Mutating a minibinder against the Pogseptimavirus tail protein

The target is the tail protein of Pogseptimavirus, or possibly one domain of it.

Target sequence: MSVLDQKTYDIILEEGADFGLRLRLKETELQCTQHPVTGNDENCVEVETPINLTYQEFTGSIADSLEDSATDIGSFTFQKTDAVNGVVDMSLGRAEVTAMLPYAQPTRDKYSPRIRFLGYYDVLVRDTQSDVVTRIMQGKVYFSDGVV

Starting binder: MITEKELKKLLKKRLKEIRKEYKDDKDYIISIGYFFDKSKGKAGFLILVYSKKTGELTIYYRKVKKV

A model of the two together, with the target as the first chain:
Amino acid sequence: MSVLDQKTYDIILEEGADFGLRLRLKETELQCTQHPVTGNDENCVEVETPINLTYQEFTGSIADSLEDSATDIGSFTFQKTDAVNGVVDMSLGRAEVTAMLPYAQPTRDKYSPRIRFLGYYDVLVRDTQSDVVTRIMQGKVYFSDGVV
Amino acid sequence: MITEKELKKLLKKRLKEIRKEYKDDKDYIISIGYFFDKSKGKAGFLILVYSKKTGELTIYYRKVKKV
Repeated sequence: MSVLDQKTYDIILEEGADFGLRLRLKETELQCTQHPVTGNDENCVEVETPINLTYQEFTGSIADSLEDSATDIGSFTFQKTDAVNGVVDMSLGRAEVTAMLPYAQPTRDKYSPRIRFLGYYDVLVRDTQSDVVTRIMQGKVYFSDGVV
Repeated sequence: MITEKELKKLLKKRLKEIRKEYKDDKDYIISIGYFFDKSKGKAGFLILVYSKKTGELTIYYRKVKKV
């Protein structure tokens, strides 16, 4: 399985704070009838099914560039809190967040000078039965300086 | 059998419809990509929906029919 478009979800880490993001993975399909004359889709109903994550293993890492020579900044922890129903928690502890501070650099991507660019991340899922790897998330990681 | 290039063209045509369905608003942040799973004969959109209210990210594999 592969993702053909590089649309992204960007992450902002907060200085001195834990990071946590609950992921819910679902399949969805639009089921329609066909108009008997035109063949156009009609009476469409969206069907959702949670994805069973029992045999899915998650990895996510942050790097300072998209190049092969990129420096590894850190890795997210994943815990499948409800694998059968498609729920996995993605996290960094505040000590890990603090350790990434030296990699953060000024950026013009955000208006606030307190927000710095940290790097790029992705999240990969490996199906342990087929060994197929899929990138389900990617984006930029920013670091927000604390007030206190 | 459809090639990856032909599938990509088909999905880009459908993208306008999907973007009407999934728009950013005060409660949600939306990101849309494609997926293609050759081994299972499945293809479609990978739709990331962040809820500002719950703080959760839902990731949809939105399948499309092959022609």

All structures and binding effects described here are predicted by computation, and none has been measured.

1. Y34M, in the binder's first strand, is predicted to be neutral. Tyrosine packs against target L4 and pairs with it through the backbone, and methionine does both as well. The aromatic ring appears dispensable, and the starting design remains the current lead.

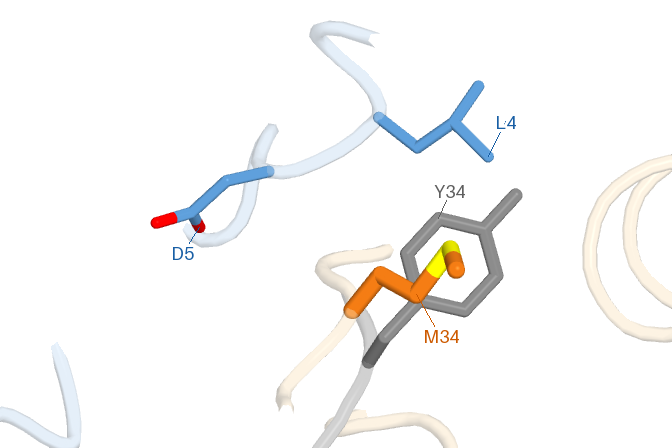
Y34M beside target L4 and D5, with the old side chain in gray, the new one in orange and target residues in blue. These views use one predicted model apiece and draw its polar contacts as dashes; a bond that most other predictions lack is treated as absent in the text.

2. With L57K, in the third strand, predicted binding is far weaker. The leucine lies against target L21, L23 and M137 while its backbone pairs with R22 and R24. The mutant cannot be placed reliably on the target, so its contacts are unknown. The likely problem is the cost of burying a charge in such a hydrophobic patch.

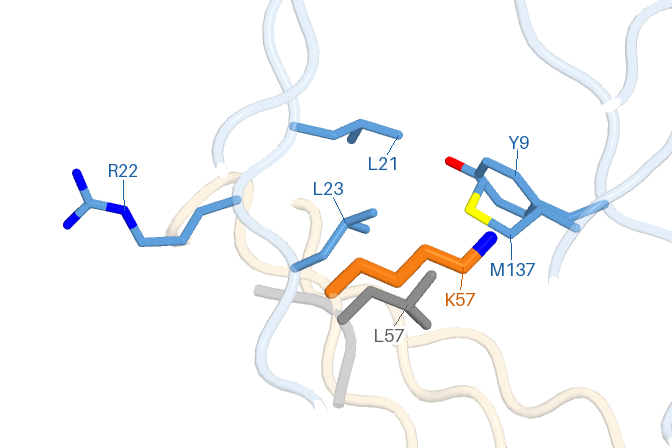
L57K with target Y9, L21, R22, L23 and M137.

3. Y34K leaves predicted binding essentially unchanged. The packing and backbone pairing with target L4 give way to a backbone hydrogen bond to target K7. This position evidently tolerates a charge, which suggests that the contact with L4 is worth little or is easily replaced.

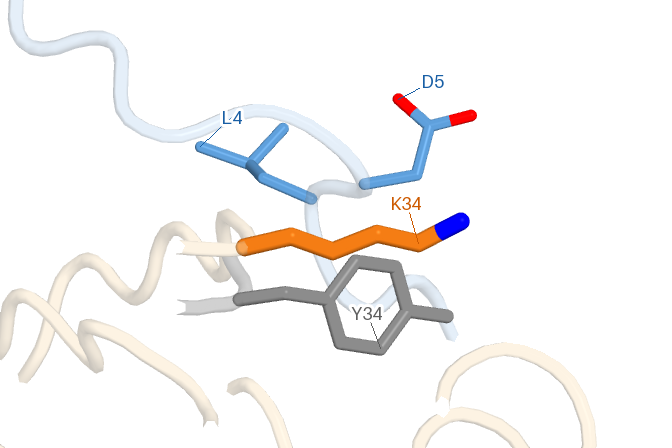
Y34K with target L4 and D5.

4. The triple mutant Y34H/F35L/Y60L is predicted to be deleterious. H34 still rests on target L4 but loses the backbone pairing, and position 35 only grazes the target with either side chain. In the third strand, L60 keeps the tyrosine's contacts with target K26 and T28 but no longer reaches E48. Since position 34 has been tolerant, I suspect the other two mutations, though neither is tested alone.

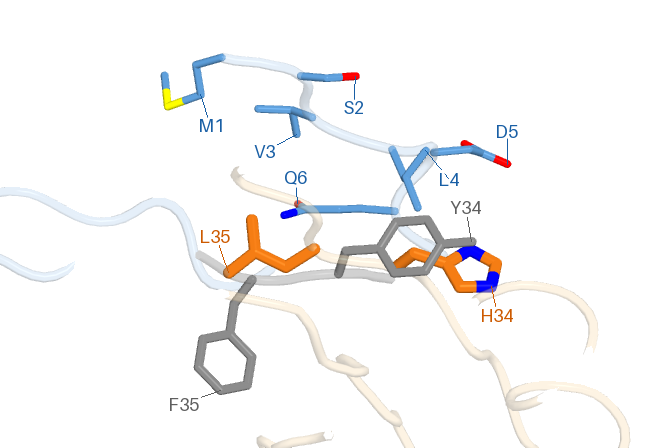
Y34H and F35L near target residues M1 through Q6.

5. For E4H/F36L/R62H the predicted effect is negative. Position 4, in the helix, loses its contact with target L4, and position 36, in the first strand, stops pairing with target S2. In the third strand, R62 gives up a salt bridge to target E46, and the shorter, mostly uncharged histidine instead hydrogen-bonds to T28 and packs against T28 and E46. Binder R14 takes over the bridge, so charge alone may not explain the loss, and the three mutations cannot be separated.

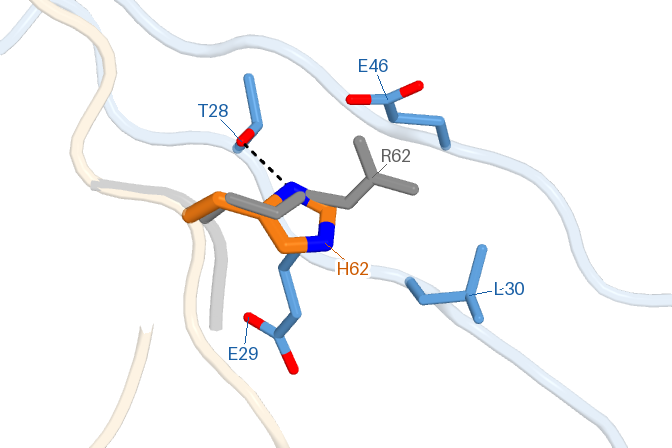
R62H with target T28, E29, L30 and E46.

6. Y61N weakens predicted binding. Asparagine preserves the third strand's backbone pairing with target K26 and T28, but loses the tyrosine's packing on E27 and I51. Binder Y34 also stops pairing with target L4. A small polar side chain may cover this surface poorly, and asparagine's low strand propensity could add to the cost.

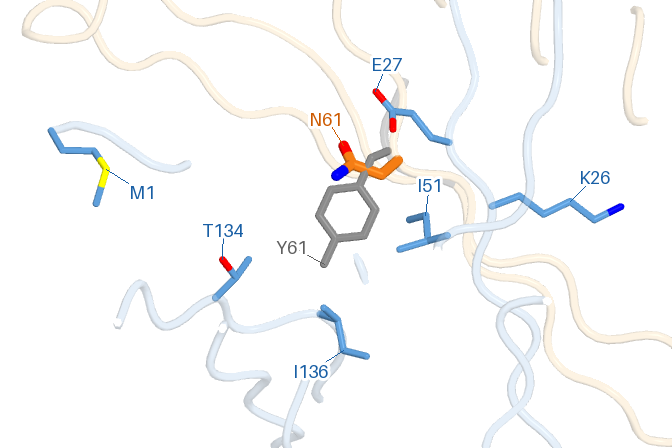
Y61N with target residues including K26, E27 and I51.

7. K8F, in the helix, has no appreciable predicted effect. The lysine only brushes target L4, and the phenylalanine finds no lasting partner. Binder L46 and L48 pick up contacts with target K7, but the ring itself adds no hydrophobic interface.

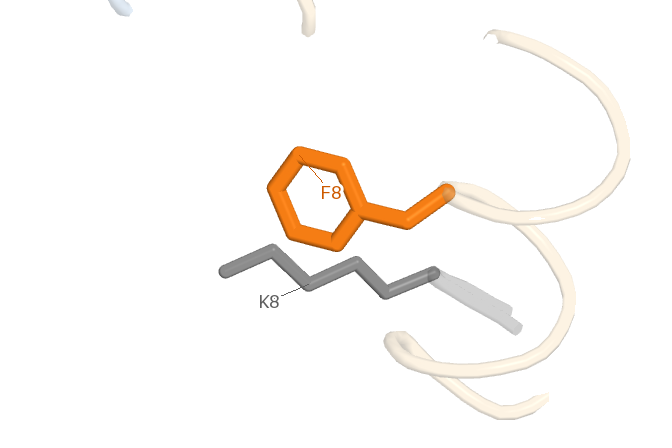
K8F, with the old binder superposed on the new pose and no target residue near enough to show.

8. Predicted binding is stronger with L57M. Methionine keeps the backbone pairing with target R22 and R24 and the packing on L21 and L23, and it trades M137 for Y9. Binder L48 now covers M137. The first strand also changes its grip, with I32 pairing with target K7 as positions 34 and 36 release L4 and S2. A flexible, uncharged side chain plausibly fits this patch better than branched leucine, without lysine's burial penalty. This mutant becomes the current lead.

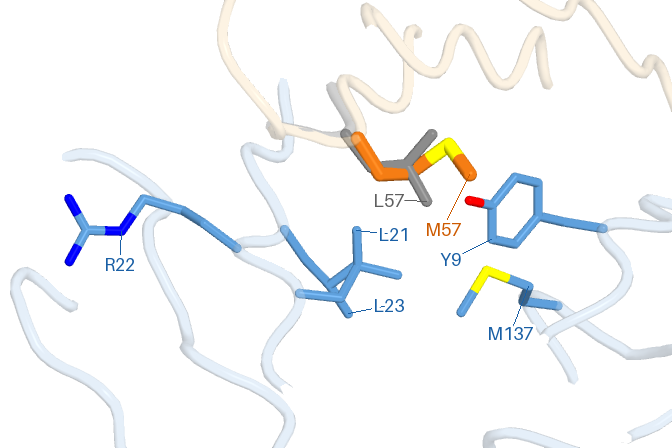
L57M with target Y9, L21, R22, L23 and M137.

9. S31N/Y34L/T58I is predicted to be neutral. In the first strand, N31 retains the serine's packing and hydrogen bond at target T8 but loses contact with K7. L34 makes only glancing contact with target L4 and D5, where tyrosine packs on V3 and L4. In the third strand, isoleucine sits against target K26 just as threonine does, as one might expect of two β-branched residues.

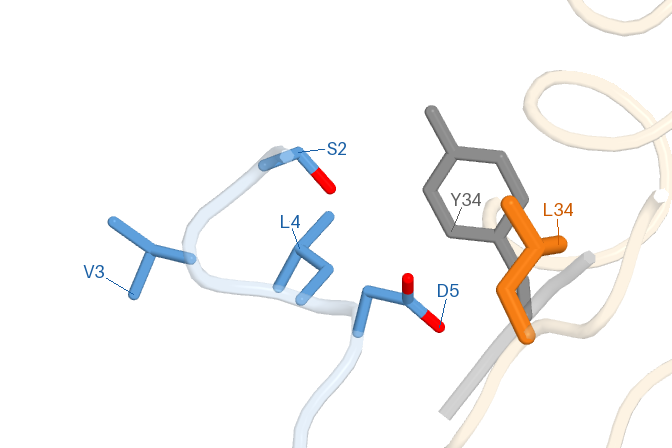
Y34L with target S2, V3, L4 and D5.

10. The predicted effect of K42R, in the second strand, is positive. The lysine forms a salt bridge with target E27 in the starting design but has no stable partner in the current lead. Arginine restores that bridge, probably helped by its longer reach and broad guanidinium group. Binder S31 also gains a hydrogen bond to target T8. The current lead is now K42R/L57M.

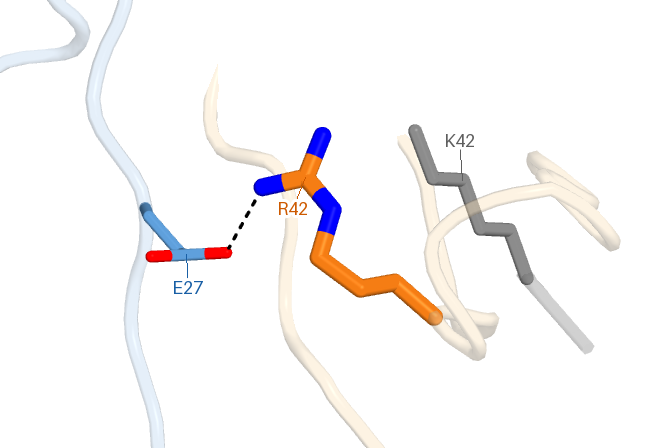
K42R and target E27, with the old binder superposed on the new pose.

11. G33M, in the first strand, makes little difference to predicted binding. Glycine lies loosely alongside target residues L4 to K7, whereas methionine packs on Q6, R135 and Q138. The binder shifts, and its R14 forms a salt bridge with target E48, while hydrogen bonds from binder Y22 to target E46 and from binder S31 to the target K7 backbone are lost. The gains and losses seem to cancel.

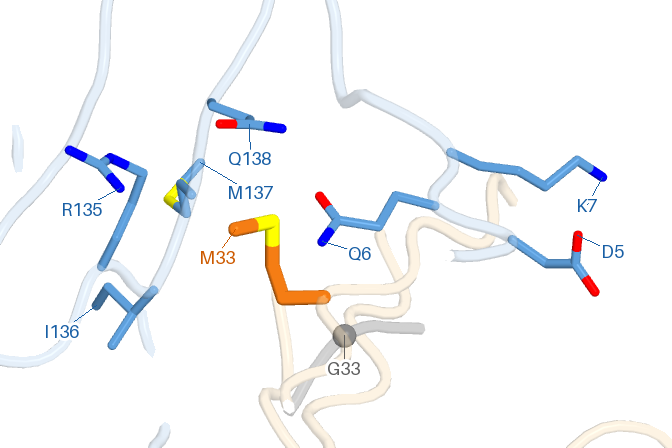
G33M with target D5 to K7 and R135 to Q138.

12. G33L/L48N/Y61H is predicted to be beneficial. Where glycine offers almost nothing, L33 packs along target R135, I136, M137 and Q138. In the second strand, N48 exchanges leucine's packing on target K7 and M137 for a hydrogen bond to the I136 backbone. H61 keeps the pairing with target K26 and T28 but loses the tyrosine's packing on L25, E27 and I51. The binder shifts, bringing its R14 into salt bridges with target E46 and E48.

The closer fit along target R135 to Q138 is an attractive explanation, but no mutation can be credited individually, and methionine at 33 brings no gain alone. Histidine also sheds packing much as asparagine does at 61, so that loss need not be decisive. All three mutations join the current lead.

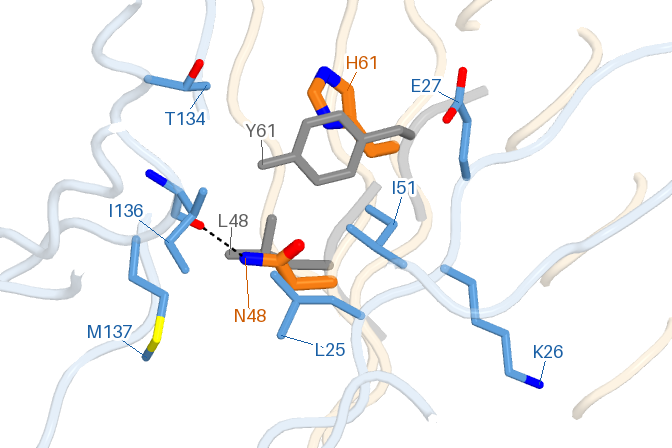
Y61H and L48N with target residues including K26, E27, I51, I136 and M137.

13. Predicted binding holds about level with I32T. The isoleucine, in the first strand, packs on and pairs with target K7, while threonine hydrogen-bonds to the backbone of target L4 instead. Binder F35 gains contact with target T134, and binder R14 loses its bridge to target E48. This strand appears to have several comparable ways of settling.

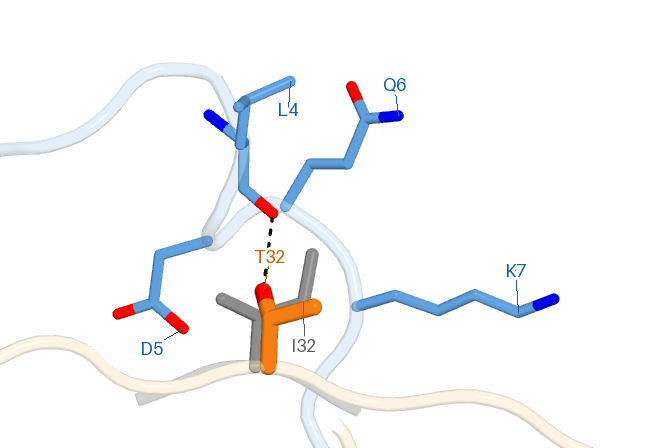
I32T with target L4, D5, Q6 and K7.

14. The charge reversal E21K, in the helix, is predicted to be neutral. It replaces a like-charge approach to target E48 with a salt bridge, which would ordinarily look favorable. The contacts do not explain the lack of benefit, though ion pairs exposed to water often contribute little.

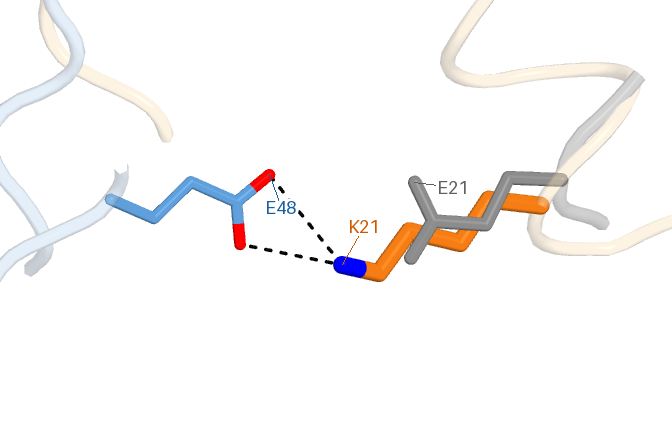
E21K with target E48.

15. M1H/E6D/S31A produces no real change in predicted binding. Position 1, at the binder's N-terminus, and position 6, in the helix, have no persistent target contacts before or after. Alanine at 31 packs on target T8 and Y9 as serine does, so the hydroxyl appears unnecessary in this pose.

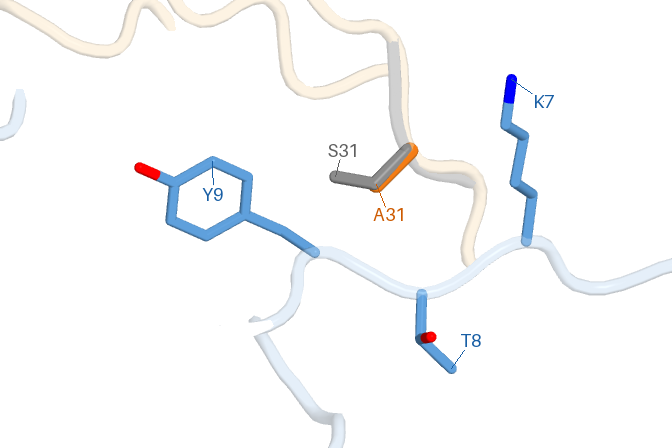
S31A with target K7, T8 and Y9.

16. For S31A/D37E/H61Y the predicted effect is again neutral. A31 keeps the contacts with target T8 and Y9, and neither acidic residue at 37, in the first strand, engages the target steadily. Tyrosine at 61 retains the backbone pairing and recovers packing on target I51, while binder R42 loses a hydrogen bond to the target V133 backbone. Either ring seems acceptable at 61, and the current lead stands.

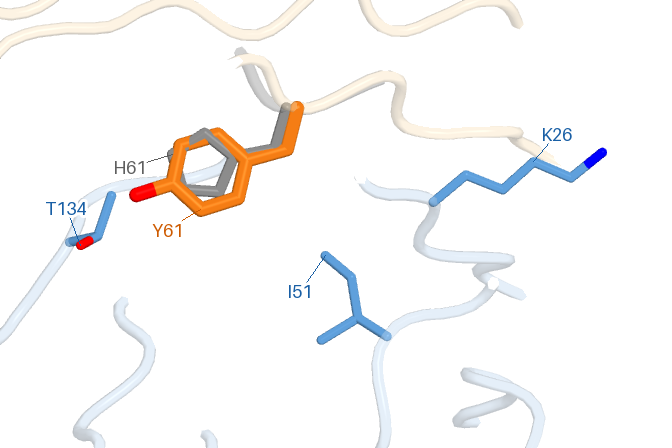
H61Y with target K26, I51 and T134.

The best design is mutant 12, which carries G33L/K42R/L48N/L57M/Y61H. Its interface is modelled with confidence, and its predicted binding is far stronger than that of the starting design.

Final binder: MITEKELKKLLKKRLKEIRKEYKDDKDYIISILYFFDKSKGRAGFLINVYSKKTGEMTIYHRKVKKV

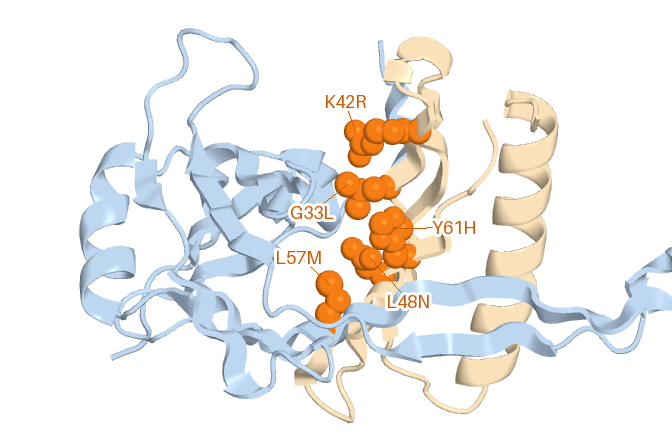
The final complex, with the target in pale blue, the binder in pale orange and side chains that differ from the start as orange spheres.

The predictions favor a binder whose third strand pairs with the target backbone from R22 to T28, through positions 57, 59 and 61. Position 57 needs a hydrophobic side chain for the patch formed by target Y9, L21, L23 and M137, with methionine preferred to leucine. Binder Y50 and I59 extend this packing. Tyrosine or histidine serves at 61.

They also favor covering target R135 to Q138, with leucine at binder position 33 and a hydrogen-bonding asparagine at 48, although the evidence applies only to their combination with H61. Arginine is preferred to lysine at 42, even though its partner changes from target E27 to the V133 backbone in the final model. Binder R14 and R62 complement the acidic target residues E46 and E48, but a further salt bridge from position 21 adds no predicted benefit.

Binder positions 8, 31, 32 and 34 appear permissive. The clearest thing to avoid is a charge at 57, followed by asparagine at 61. Replacing Y60 or R62 also calls for caution, though each is changed only within a triple mutant with weaker predicted binding.